Engineer: The target is a DUF2059 domain-containing protein from Pseudomonadota.

Target sequence: MLLTTVVSTQAIYAADWDISRSHRAAIKELLKEMGTYEIISNSVEKGLIKVAKDDAKKAANMRKLVSTLNEEKLDENLIPLYAYYYTKKEAKGMTEFFRSEPGRIMMKSAREKAAGKEKVKLKLTAEQELEVRRFFNSEAGRSFSRNRKFIKQELKYRIGILTTRLMHEYIYPR

Starting minibinder: MFDFFFDLSDDDDDPDYFARILFGAVGKRRRVSPVLYREAKRVFDYFFGDEPNPEEKFRRFLKP

Folding the sequences together gives this model.
């Protein structure tokens, strides 16, 4: 009897040339609608200022470093990652939800948390709660819920490497 | 509580939490890139080089 082990290999190939233009555009629109660039930049800044502790010069250097993080630098990491996990159709469904009033309320809360402000408690009407439930029961919403933890883990990894390299370039310029 | 957004510093009162994330990411990759390891050590020393035992702290942070 042949002993066969079926291994589900999840190869994470994040290459720009493997992603159609329309898929990339849908992911870029989603990232903008979610405020992902601002959330990452504010989270990185908050974290680096804490590491600088009470060293005002280091804190000022970290603020200046983070001010150089732009969509172009982040897109090289974010677009391939999100496109790996979300189809074009799913990304468009998510964008539609996050443009809605309940979606905007949720985004505001996330952005304020990333900026270090006190958490804003979500206040949704009963109708808005139904809209949220409909989204999370949809194909796009289920995909978002299923994949967000993997995206979060991979983001920590990719942003950690990017930030380390950018700090080295800033602190030890050639 | 619904937590659907990414936040690098969302649940830790430790002032070094973000450094552990950064250098933990490097620790996963250090065998792939000796250059990345060297760059990370220089960045680590920028923040932590004056502590009593920085080499031990660096080794701990490289273990994710």
């Amino acid at each position: 009897m042949l002993l066969t082990t079926v291994v589900s290999t999840q190869a994470i190939y994040a290459a720009d040339w493997d992603i159609s233009r329309s898929h990339r555009a849908a992911i870029k629109e989603l990232l903008k609608e979610m405020g992902t660039y601002e959330i990452i930049s504010n989270s990185v800044e908050k974290g680096l200022i804490k590491v600088a502790k009470d060293d005002a010069k280091k804190a000022a250097n970290m603020r200046k470093l983070v001010s150089t993080l732009n969509e172009e630098k982040l897109d090289e990491n974010l677009i391939p990652l999100y496109a790996y996990y979300y189809t074009k159709k799913e990304a468009k469904g998510m964008t539609e939800f996050f443009r809605s009033e309940p979606g905007r309320i949720m985004m505001k809360s996330a952005r304020e948390k990333a900026a270090g402000k006190e958490k804003v408690k979500l206040k949704l009407t009963a109708e808005q709660e139904l809209e949220v439930r409909r989204f999370f029961n949809s194909e796009a919403g289920r995909s978002f819920s299923r994949n967000r933890k993997f995206i979060k883990q991979e983001l920590k990894y990719r942003i950690g490497i990017l930030t380390t390299r950018l700090m080295h370039e800033y602190i030890y310029p050639r | 509580m619904f937590d659907f957004f990414f936040d690098l510093s969302d649940d830790d009162d430790d002032p070094d939490y973000f450094a552990r994330i950064l250098f933990g990411a490097v620790g996963k990759r250090r065998r792939v890139s000796p250059v990345l390891y060297r760059e990370a050590k220089r960045v680590f020393d920028y923040f932590f080089g004056d502590e009593p035992n920085p080499e031990e702290k660096f080794r701990r942070f490289l273990k994710p």

Analyst: Every structure and binding outcome here is computed, and none is measured.

Engineer: What happens with the binder replacements F2K and F6N?

Analyst: The candidate ranks about level with the starting design, which remains the parent. Both positions lie in the binder's opening loop. F2 rests on the target's M106, whereas K2 finds no lasting partner. N6 keeps the phenylalanine's contacts with target K152 and L155 but gives up I40 and K156. These two rings seem dispensable in this design.

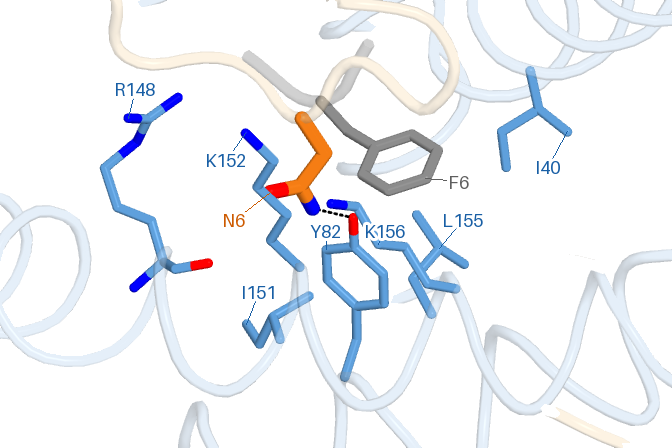
F6N near target I40, K152, L155 and K156, with the old side chain gray, the new one orange and target residues blue. Throughout, dashed lines are the polar contacts of just the one model drawn; the description keeps to bonds found in a majority of the models.

Engineer: What about S9L with R29E?

Analyst: This pair is computed to be favorable and becomes the parent. In the loop, S9 only grazes the target, while L9 lies against its S43 and V44, plausibly burying more nonpolar surface. In helix 1, E29 keeps the arginine's hydrogen bond to target Y157 but loses the packing against it. Neither replacement can be credited alone.

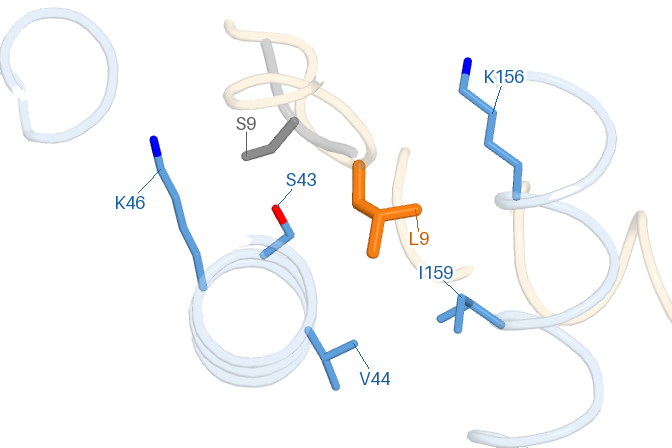
S9L beside target S43, V44 and K46.

Engineer: And F5L with P34Q?

Analyst: The candidate ranks worse. In the parent, the loop's F5 sits among target R148, I151, K152 and L155, while L5 merely brushes I39. Position 34, in helix 2, has no stable target contact as either residue. Losing the ring's packing is the likelier cause, though replacing a proline could also affect the helix.

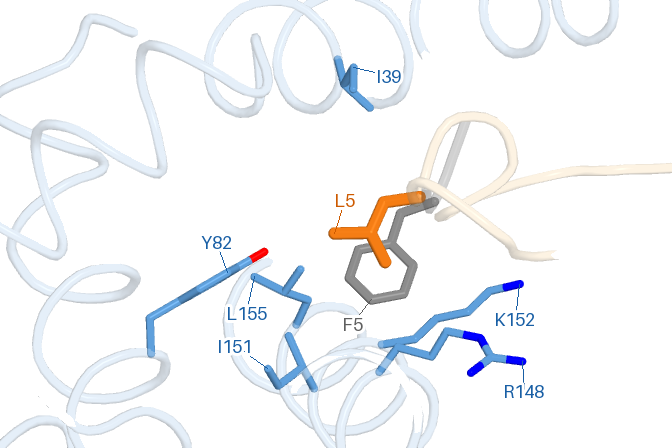
F5L with target I39, R148, I151, K152 and L155.

Engineer: How do E29Y and E39K fare together?

Analyst: The model makes this candidate far less likely to bind. Y29 trades the hydrogen bond to target Y157 for packing on S8, T9 and I161. In helix 2, K39 lies against target H168 just as the glutamate does. However, it brings a positive charge near target R165, the salt-bridge partner of E39 in the starting design, so repulsion may contribute.

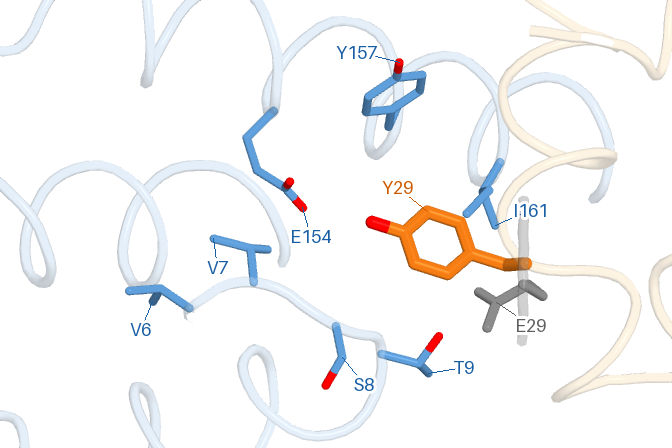
E29Y with target S8, T9, Y157 and I161.

Engineer: Suppose we take L9I and A19N.

Analyst: A much weaker binder is expected. I9 still touches target S43 but loses V44, perhaps because its earlier branching fits less well. In helix 1, both A19 and N19 only skim target V51. Asparagine is a poorer helix former than alanine, so either replacement could be responsible.

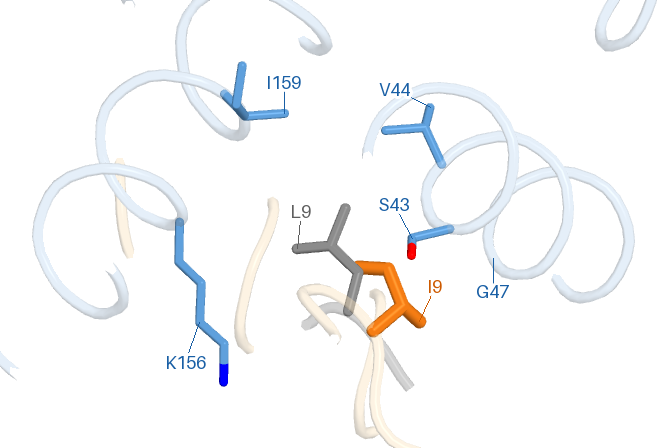
L9I next to target S43 and V44.

Engineer: What does R42Y do alone?

Analyst: It is predicted to destabilize the complex. From helix 2, both side chains lie against target H168 and Y172, and a backbone hydrogen bond to Y172 persists. Tyrosine loses the arginine's hydrogen bond to H168, which suggests that packing alone is not enough here.

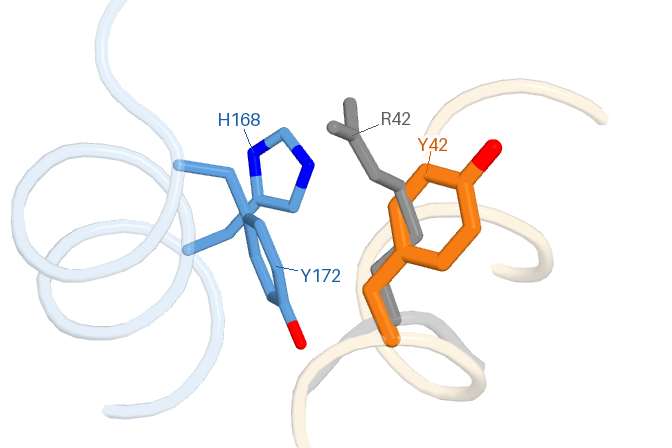
R42Y against target H168 and Y172.

Engineer: How about L22I with E29D?

Analyst: The pair is computed to be unfavorable. In helix 1, I22 keeps the leucine's contacts with target G160 and T163 and adds T164 and M167. D29 retains the hydrogen bond to target Y157 and also packs against it. These contacts do not explain the result, although both new residues generally suit helices less well than the old ones.

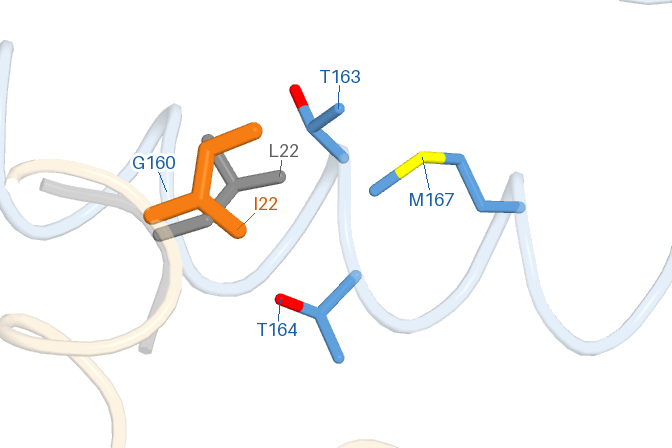
L22I among target G160, T163, T164 and M167.

Engineer: What comes of L9A and F18L?

Analyst: This candidate ranks far worse. A9 leaves target S43 and V44 and touches K46 instead. In helix 1, F18 spans target V44, G47, L48, V51 and T163, while L18 reaches only G47 and L48. Both smaller side chains abandon V44, so this nonpolar patch probably needs more bulk.

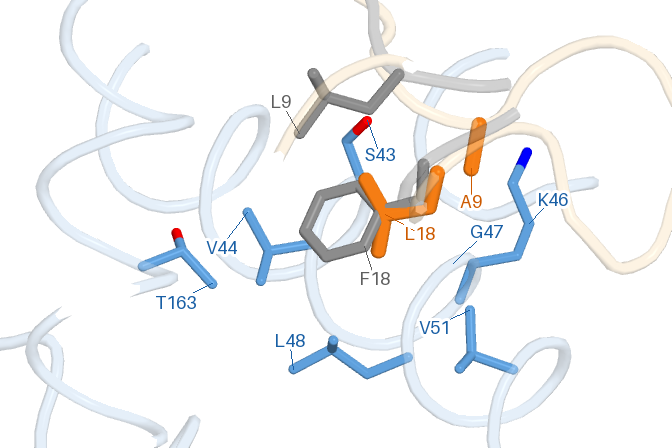
F18L and L9A with target S43, V44, K46, G47, L48, V51 and T163.

Engineer: And V43S with Y46N, in helix 2?

Analyst: Binding becomes far less likely, by the model. In the parent, V43 rests on target M167 and H168. Y46 lies against target K58 and I171, with a hydrogen bond to N61 and a backbone one to K58. The candidate cannot be placed reliably, so its contacts are unknown. Small polar side chains presumably cannot supply that packing.

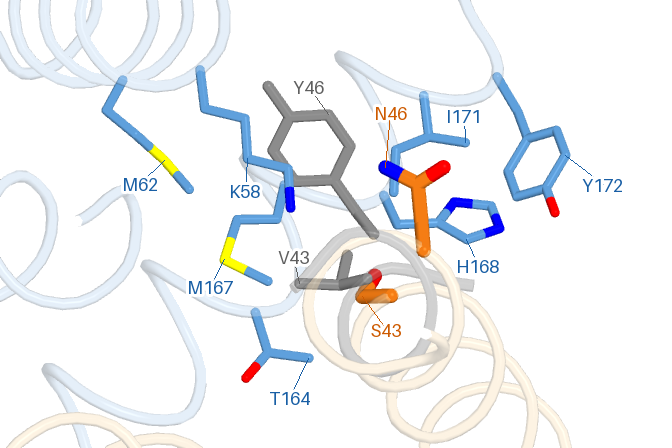
Y46N and V43S with target K58, M167, H168 and I171.

Engineer: What is the effect of A40K?

Analyst: It is predicted to destabilize the complex greatly. In helix 2, A40 hardly reaches target T164, whereas K40 packs against it and forms a hydrogen bond. But the binder shifts, and its F4 loses target M34 and F98. There may be too little room for lysine in the parent's arrangement.

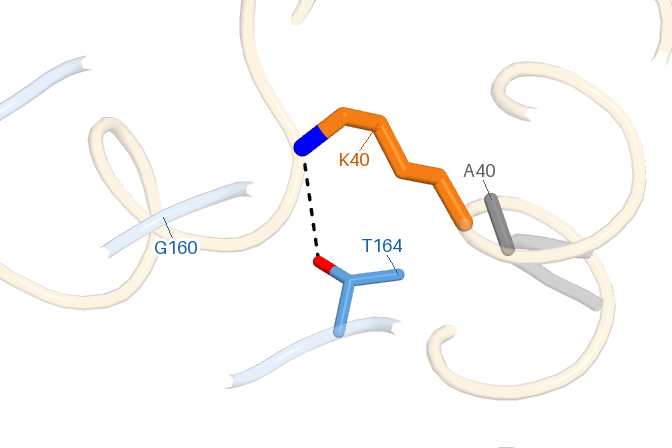
A40K near target G160 and T164.

Engineer: What about E29Y by itself?

Analyst: It ranks worse. The tyrosine settles on target I161 and gives up the hydrogen bond to Y157, apparently a poor exchange. The drop is smaller than with E39K included, suggesting that the charge reversal at binder position 39 carries its own cost.

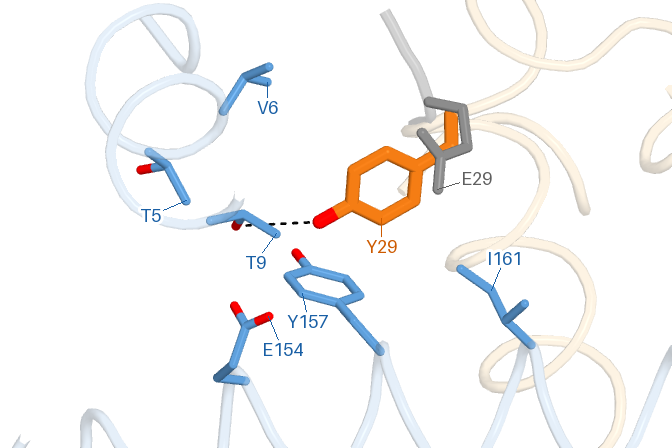
E29Y with target Y157 and I161.

Engineer: And V26T?

Analyst: The candidate is expected to be a far weaker binder. In helix 1, V26 is at the edge of contact with target I161 and T164, while T26 packs on T164. Farther away, binder F4 loses target M34 and A110. The local contacts do not explain the drop, but partly burying a hydroxyl in place of a methyl could be costly.

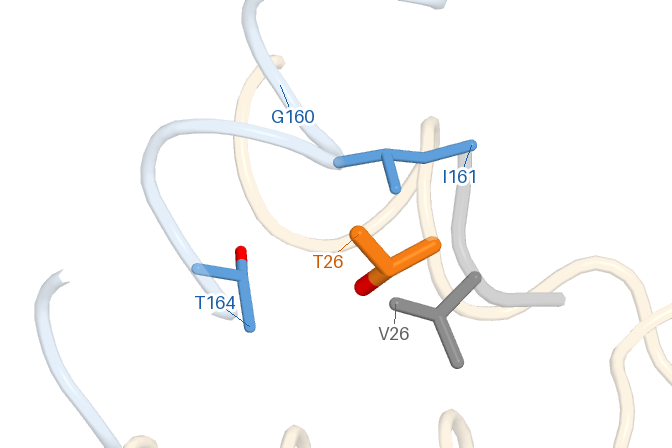
V26T beside target G160, I161 and T164.

Engineer: How does K28R with F47L compare?

Analyst: It ranks better and becomes the parent. In helix 1, K28 scarcely meets target Y157, whereas R28 lies against it, as suits a flat guanidinium group beside a ring. In helix 2, L47 keeps the phenylalanine's contacts with target V51 and M167 but drops A52 and M62. The arginine offers the more visible explanation, though neither replacement is isolated.

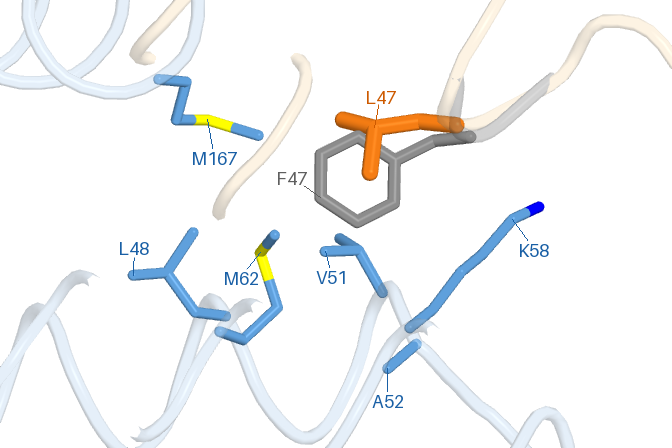
F47L with target V51, A52, M62 and M167.

Engineer: What happens with E51A and P64A?

Analyst: They are computed to be unfavorable. A51, in the loop after helix 2, loses the glutamate's salt bridge to target K53. Position 64, the binder's last residue, stays clear of the target either way. The binder also shifts, and its D3 loses the salt bridge to target K152. These lost charge pairs may account for the outcome.

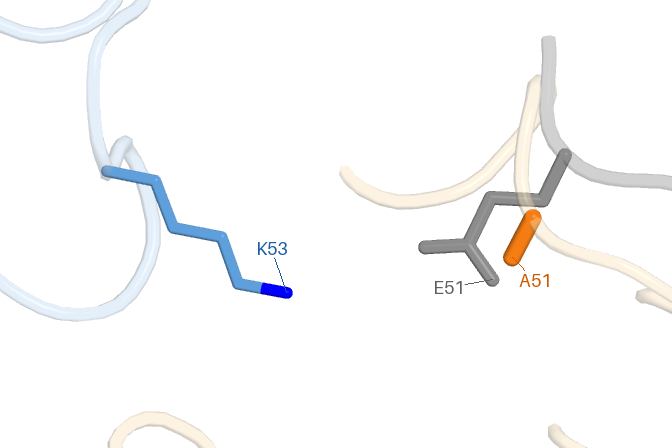
E51A near target K53.

Engineer: What about L22M?

Analyst: It is predicted to stabilize the complex, and this candidate becomes the parent. Leucine contacts target G160 and T163, while methionine reaches T163, T164 and M167. Isoleucine reaches those too, in a candidate that ranks worse, so methionine's flexibility or helix preference may matter. Elsewhere, binder D7 gains a salt bridge to target K46, and L8 and L9 gain backbone hydrogen bonds to target S43. The bridge from binder E51 to target K53 disappears, so it is evidently not essential.

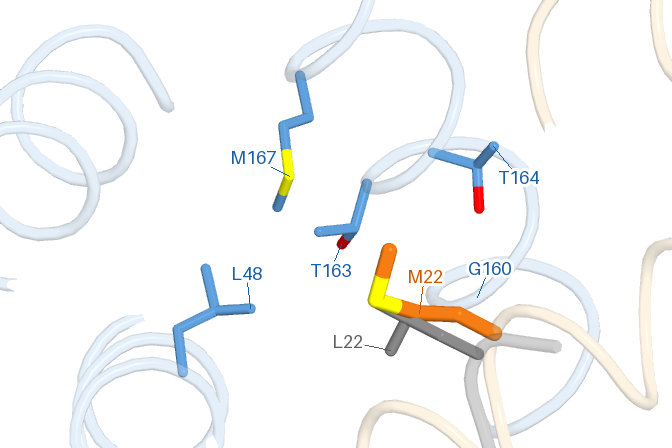
L22M among target G160, T163, T164 and M167.

Engineer: And A19E with E29M?

Analyst: By the model, this candidate is much less likely to bind. E19 loses the alanine's faint contact with target V51. E29 has no persistent target contact in this parent, and M29 only grazes target I161. Those small differences explain little, although the binder's loop also loses the D7 bridge to target K46 and the L8 backbone hydrogen bond to target S43.

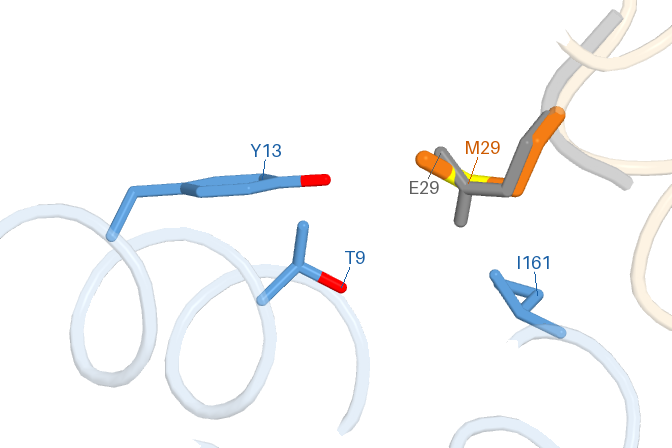
E29M near target T9, Y13 and I161.

Engineer: Which design comes out best overall?

Analyst: The one carrying S9L, M22 from L22M, K28R, R29E and F47L. It ranks far better than the start, and its interface is predicted with confidence.

Final sequence: MFDFFFDLLDDDDDPDYFARIMFGAVGRERRVSPVLYREAKRVFDYLFGDEPNPEEKFRRFLKP

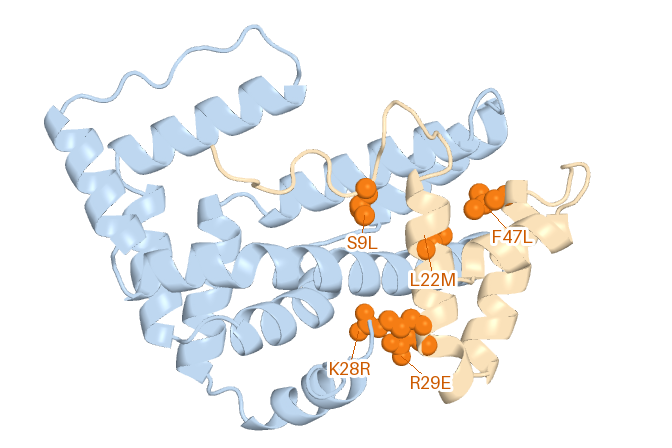
The final complex, with the target pale blue, the binder pale orange and side chains that differ from the start as orange spheres.

Engineer: So what does this target want from a binder?

Analyst: The predictions favor nonpolar packing along the loop and the first two helices. In the loop, binder F4 sits against target M34, F98 and M107, F5 against I151, K152 and L155, and L9 against S43 and V44. In helix 1, they favor a large ring at 18 over target V44, G47 and L48, and methionine at 22 against T163, T164 and M167. In helix 2, V43 and Y46 cover target M167, H168, K58 and I171, and leucine suffices at 47.

Around that packing, the best design pairs binder D3, D7, D10, D12 and D16 with target lysines, and binder E39 with target R165. Arginine is favored at 42, where it hydrogen-bonds to target H168, and appears useful at 28, beside target Y157 and E154. Glutamate at 29 ranks above tyrosine, although its contact does not last.

The predictions argue against threonine at binder position 26, lysine at 40 and tyrosine at 42. Less certainly, since those replacements come in pairs, they argue against shrinking 5, 9 or 18, placing small polar residues at 43 and 46, replacing A19 with a polar residue, or reversing the charge at 39. A new contact alone is a poor guide, as several candidates gain one and still rank worse.